Client: The target is phosphoribosylpyrophosphate synthetase from Pontibacter.

Target sequence: MPSYSTLQEAIAALREQGFTHTFIIQNKQIFCPDREQTINPEQLTLLERHPIADPQLGQRELYGFRTHDGALALMTNTYAEYEPEVFENIFSRCVHHTTRRA

Starting minibinder: MSKKERKIEIFEKLRELVKSGKASDEELDALLNEFAALLSPKQAKTFKIIVYRAYRIARDKHYAPNGFEDFILFFI

Structure prediction before any mutation:
């Protein structure tokens, strides 16, 4: 698992890998400003999950999602600290890109 | 100065103003417009909404919401 020293470093790395879109949570929904659209979590596949111990910001996680039409987007766990029930709802509804279950 | 370095400079100023909770809307808008000139119109609109929301929470509740600067980092 790659290790990133800062959130900014992690964002830059995943941007370089093609995660060029951004997701935020607005009005209890995922919003993509690049498309001016709300996003259904059921249409998302979680591809990347990176815990980061940022010296200035503290513990963070960075997520990389793929939409059903192939766009790659980033989101942090900031909303898990801010509105944890909204964040949990989103994660429970995404398709996780994991290896076969044991 | 690169576009990224300019964004970081403006971000640090915005962070201080938002955390203070004492900036005027005019002060915030001036910095937001400077940052937004480096973004697409769609991103600029959402970026400004996020920052104004974070500022109002800080002013009204006497603390900045945890992690608001993370959202700004996505636009650098």

Consultant: All structures and binding effects here are computed predictions, not laboratory measurements.

Client: What does the binder change F75M do to complex formation?

Consultant: Complex formation is predicted to be disfavoured. F75, on binder helix 4, only grazes target P33, yet methionine finds no lasting contact and the binder sits differently. The ring may help set the binder's orientation.

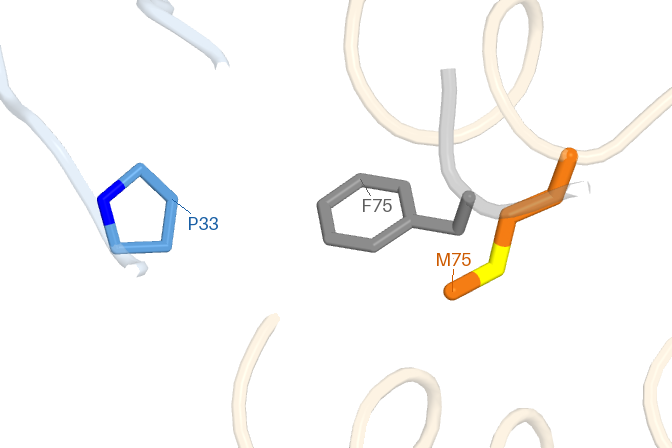
F75M beside target P33, with the old side chain gray, the new one orange and target residues blue. In every panel, a dashed line is a polar contact in that particular model; only those that persist from model to model count as bonds in the text.

Client: True or false: F75L+I76V would outperform the starting design.

Consultant: False, it is predicted to underperform. These terminal binder residues originally brush target P33 and Q8, respectively. The candidate cannot be placed reliably, so contacts cannot explain the loss.

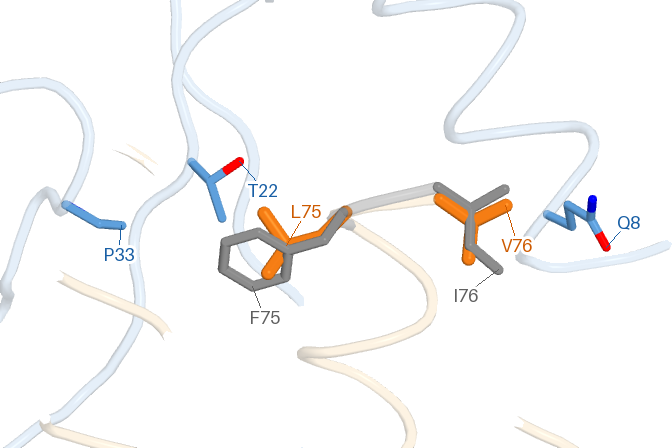
F75L+I76V laid onto the earlier design's pose, near target Q8, T22 and P33.

Client: What would F74H do to binding strength, if anything?

Consultant: The prediction is weaker binding. F74, on helix 4, nestles against target I11, T22, L62, L74, M75 and T76. Histidine keeps the backbone hydrogen bond to target R15 but loses target L62, M75 and T76, suggesting that a polar ring suits this largely hydrophobic patch poorly.

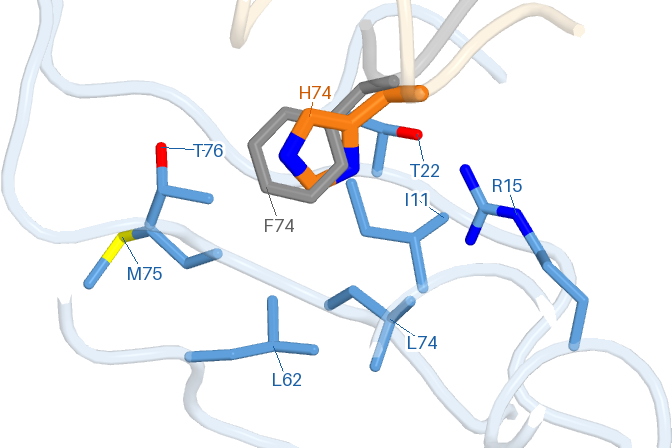
F74H among target I11, R15, T22, L62, L74, M75 and T76.

Client: Would you expect F71L+F74Y to loosen the binder's hold?

Consultant: Yes, the modelled hold loosens. Leucine at 71 gives up the ring's packing against target I24 and Y79. Tyrosine at 74 hydrogen-bonds to the backbone of target T76 but loses target L62, L74 and M75. Either loss of helix 4 packing could be responsible.

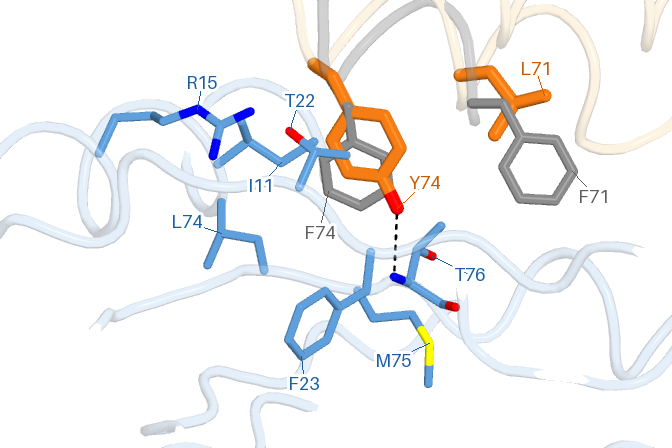
F71L+F74Y with target I11, T22, L74, M75 and T76.

Client: How would E69L+F74L alter engagement with the target?

Consultant: It strengthens predicted engagement, and this candidate becomes the template for further changes. Binder position 69 still lies against target L57, where leucine is plausibly a better partner than charged glutamate. Binder L74 packs less widely than phenylalanine but stays nonpolar, touching target L74 and T76 and making backbone hydrogen bonds to target R15 and T22. Neither change can be credited alone.

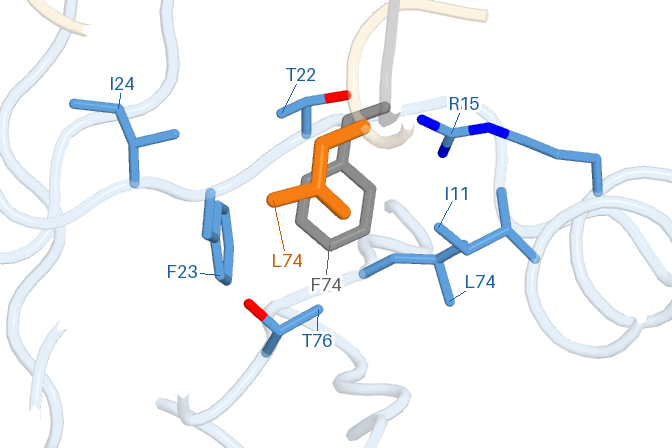
F74L with target R15, T22, L74 and T76.

Client: Predict the effect of R15Y+K42A on complex formation.

Consultant: It is predicted to be disfavoured. The binder's own R15, on helix 1, hydrogen-bonds to target Q8 and Q56, whereas tyrosine merely rests against Q56. On helix 3, alanine at 42 still touches target E36. The lost hydrogen bonds are a plausible cause, though this pair does not isolate them.

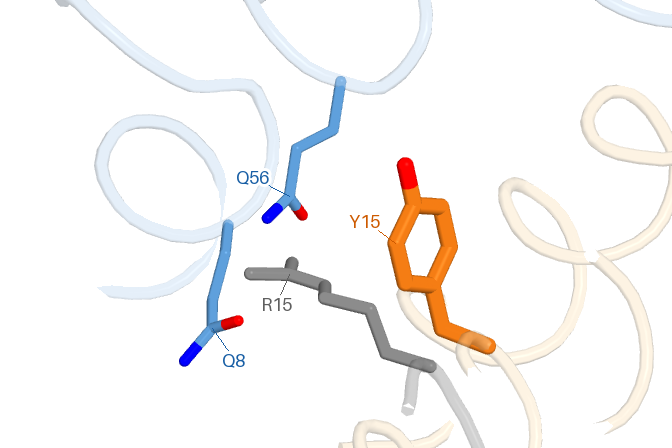
R15Y near target Q8 and Q56.

Client: True or false: Q43E+L69N would outperform the template.

Consultant: False, it is predicted to underperform badly. Q43, on helix 3, trades a hydrogen bond with target D34 for a negative charge beside that aspartate. Asparagine at 69 leaves target L57, and the binder shifts. Repulsion and lost hydrophobic packing may both contribute.

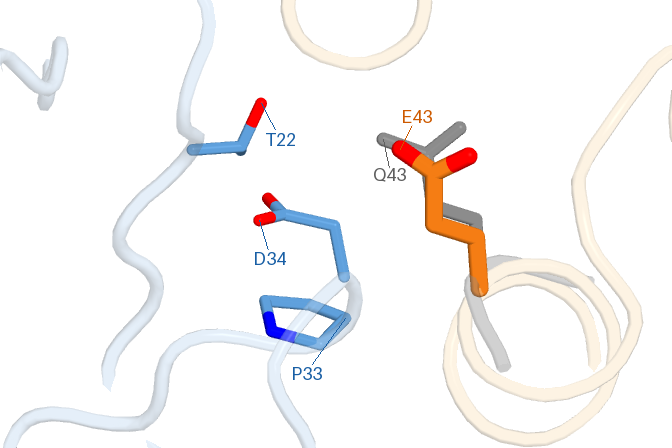
Q43E beside target P33 and D34.

Client: What do you expect K42Q to do to binding strength?

Consultant: Essentially nothing is expected, and the template keeps K42. Glutamine lies against target E36 as lysine does, suggesting that the positive charge is dispensable here.

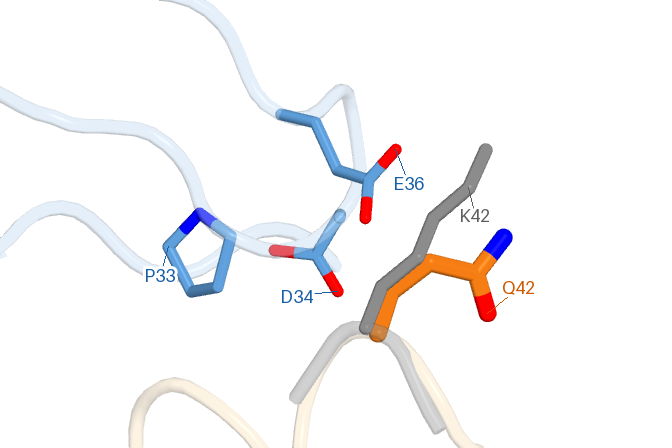
K42Q near target P33, D34 and E36.

Client: Would I50H+N66P loosen the hold?

Consultant: No, the predicted hold tightens, and both changes join the template. On helix 3, histidine keeps isoleucine's packing against target I24 and Q26 and adds a hydrogen bond to Q26. In the binder's loop, N66 only skims target Q56 and L57, while proline meets target E81 and Y82, with a backbone hydrogen bond to Y82. Proline may also stiffen the loop, but the contributions cannot be separated.

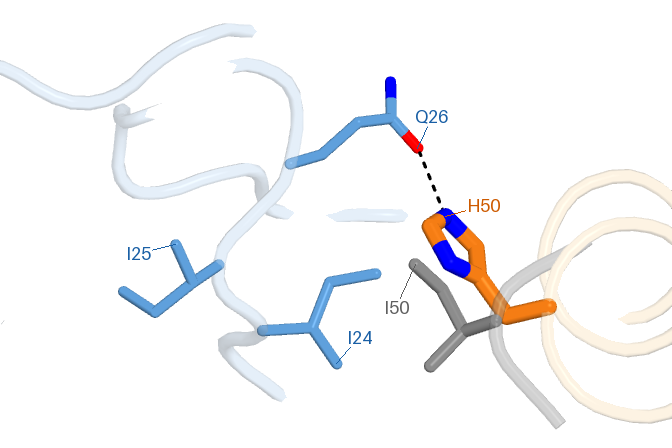
I50H with target I24, I25 and Q26.

Client: How would L73A affect engagement?

Consultant: Computed engagement strengthens, so the template takes A73. This helix 4 position keeps target L7 and releases target Q8. Meanwhile, binder I76 settles against Q8, binder L74 reaches target M75, and binder R15 gains a salt bridge to target D54. The smaller side chain may let its neighbours seat better.

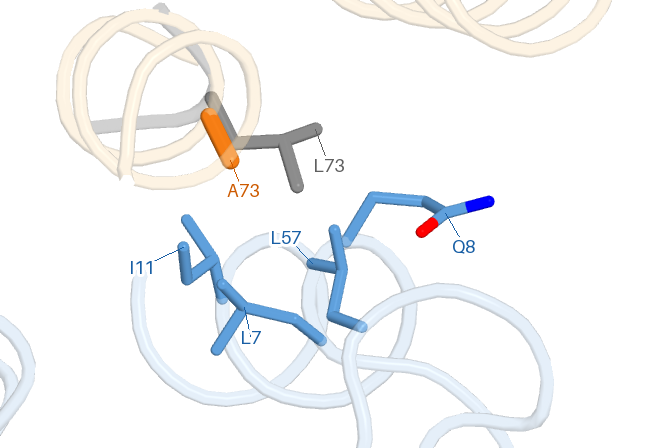
L73A near target L7, Q8, I11 and L57.

Client: What is the outlook for complex formation with R15Y+K42P?

Consultant: It is predicted to be strongly disfavoured. Tyrosine still hydrogen-bonds to target Q56 but lacks arginine's salt bridge to target D54 and hydrogen bond to target Q8. Proline at 42 keeps target E36 and also touches target D34, so the visible losses lie at binder position 15.

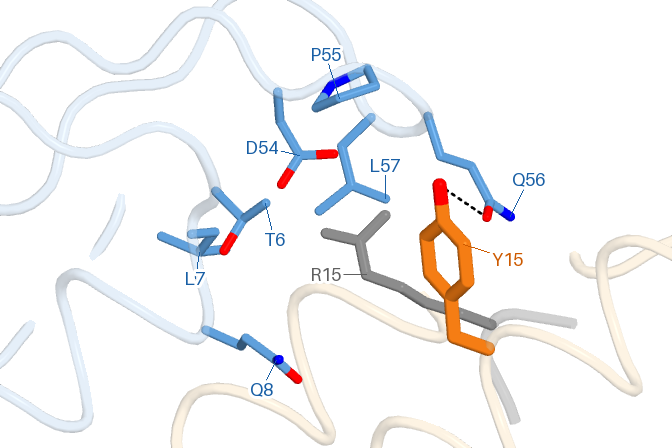
R15Y with target Q8, D54 and Q56.

Client: True or false: R15Y alone would beat the template.

Consultant: False, its predicted binding is far weaker. Tyrosine hydrogen-bonds to target D54 and the backbone of target Q56, but the salt bridge and the bond to target Q8 disappear. This change is damaging by itself, probably because a neutral ring cannot replace arginine's charge and multiple hydrogen-bond donors.

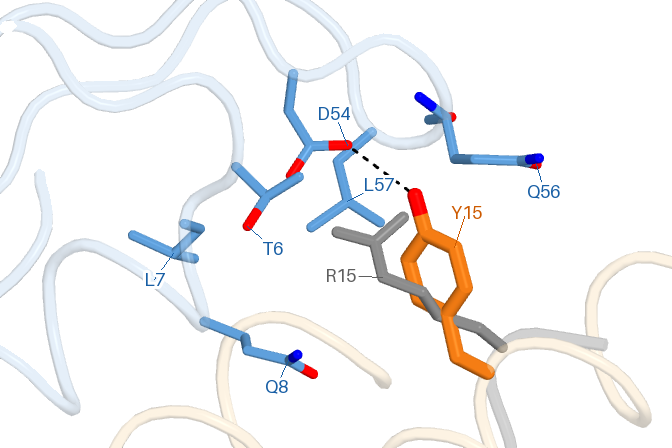
R15Y beside target Q8, D54, Q56 and L57.

Client: What would L69N+D70W do to binding strength?

Consultant: It is expected to weaken it greatly. On the template's helix 4, L69 touches target L57, while D70 forms a salt bridge with target R60 and a hydrogen bond with target T78. The candidate has no dependable placement, so its contacts are unknown. Losing either the hydrophobic partner or the compact negative charge could matter.

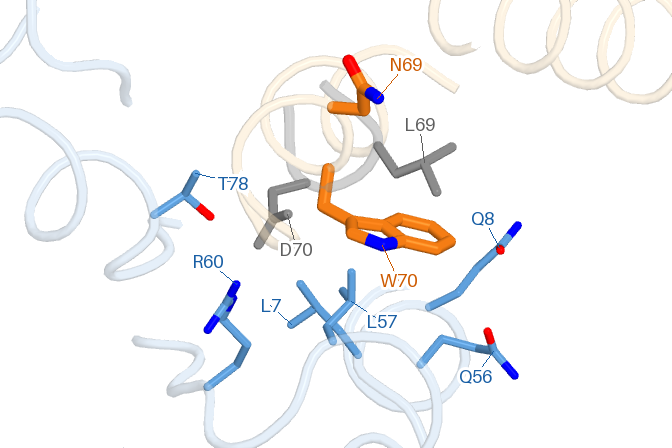
L69N+D70W with target L7, L57, R60 and T78.

Client: Would you expect R53M to loosen the hold?

Consultant: No, the modelled hold is about the same, and R53 stays. Neither side chain at this helix 3 position makes sustained contact with the target.

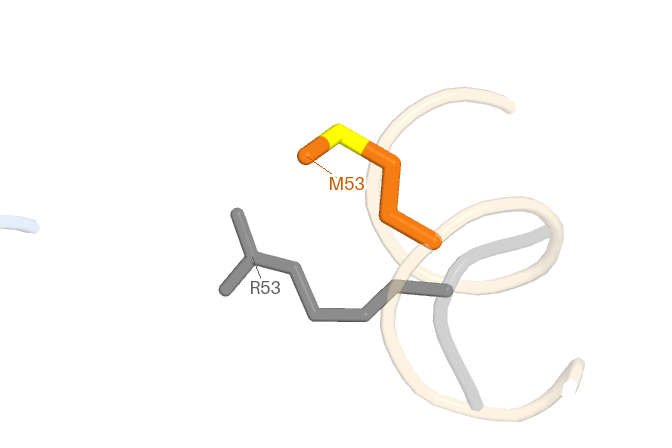
R53M, with no target residue close enough to draw.

Client: How would K4Y+K42I alter engagement?

Consultant: It sharply weakens predicted engagement. K4, on helix 1, makes a salt bridge to target E16 and a hydrogen bond to the backbone of target A12; tyrosine only brushes A12. Isoleucine at 42 retains target E36. That points toward K4Y, without isolating it.

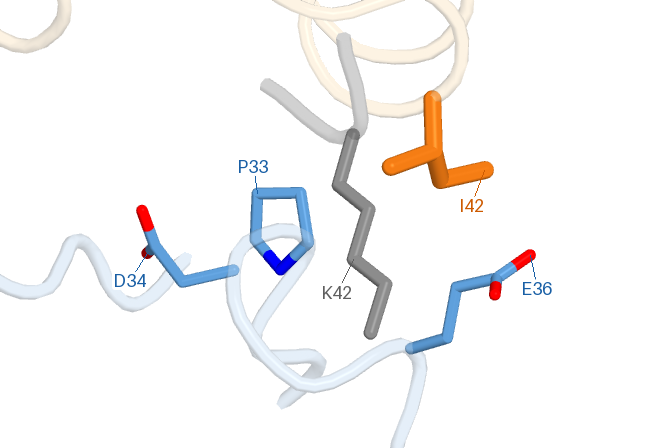
K42I near target P33, D34 and E36.

Client: Predict how K42P+A58V affects complex formation.

Consultant: It is predicted to be largely unaffected, so the template stands. Proline preserves the contact with target E36, and binder position 58, also on helix 3, has no steady target partner either way. This supports R15Y as the source of the loss in R15Y+K42P.

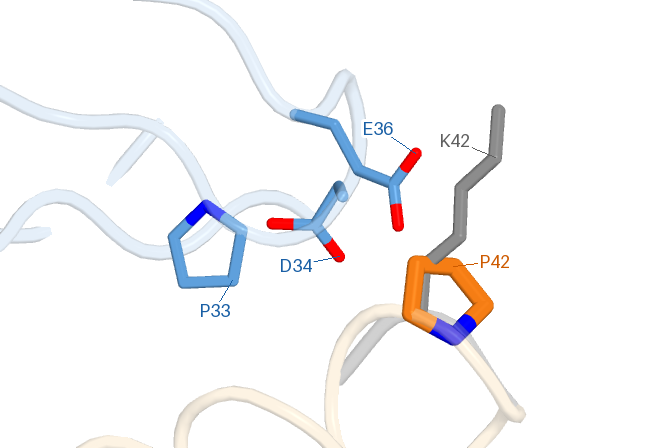
K42P beside target P33, D34 and E36.

Client: True or false: Q43I would outperform the template.

Consultant: False, it is predicted to fall far short. Isoleucine packs against target P33 and D34 but cannot make glutamine's hydrogen bond to D34. The salt bridges from binder K4 and R15 also vanish, and a new one from binder R53 to target E83 apparently does not compensate.

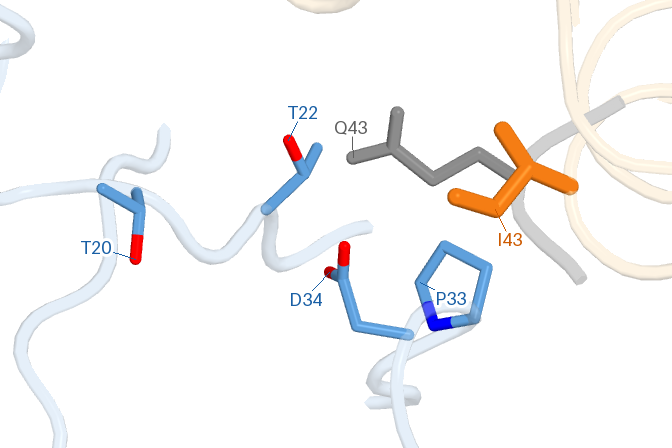
Q43I with target T20, T22, P33 and D34.

Client: What would R15Y+I49M do to binding strength?

Consultant: It is expected to weaken it. Tyrosine stays with target Q56 but loses arginine's links to target Q8 and D54. On helix 3, I49 has no stable target contact and methionine just grazes target Q26, seemingly too little to make up the difference.

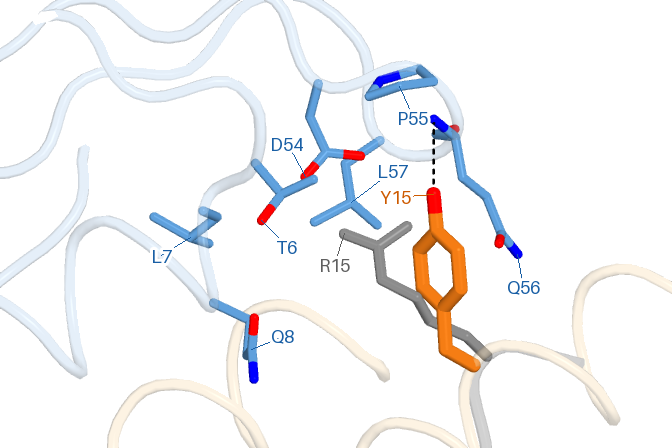
R15Y near target Q8, D54 and Q56.

Client: Which design is best overall?

Consultant: The template carrying I50H+N66P+E69L+L73A+F74L. It is predicted to bind far better than the start, with a confidently modelled interface.

Final sequence: MSKKERKIEIFEKLRELVKSGKASDEELDALLNEFAALLSPKQAKTFKIHVYRAYRIARDKHYAPPGFLDFIALFI

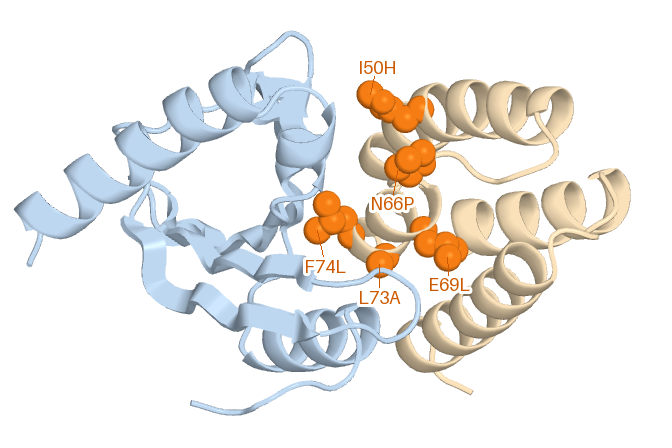
The final complex, with the target pale blue, the binder pale orange and side chains that differ from the start as orange spheres.

Client: What does this target want from a binder?

Consultant: The predictions favour a nonpolar face on binder helix 4: leucine at 69 against target L57, phenylalanine at 71 against target I24, a small alanine at 73 against target L7, leucine at 74 against target L74, M75 and T76, and phenylalanine at 75 by target T22 and P33.

They also favour matched polar partners: binder K4 with target E16, binder R15 with target D54, binder D70 with target R60, binder Q43 with target D34, and binder H50 with target Q26, plus the loop's P66 by target Y82. Support for binder positions 4, 50, 66, 69, 70 and 71, and for leucine at 74, comes only from paired changes.

Binder positions 42, 53 and 58 appear tolerant. The predictions argue against tyrosine at 15, an acidic or hydrophobic residue at 43, polar rings at 74, and giving up the ring at 75.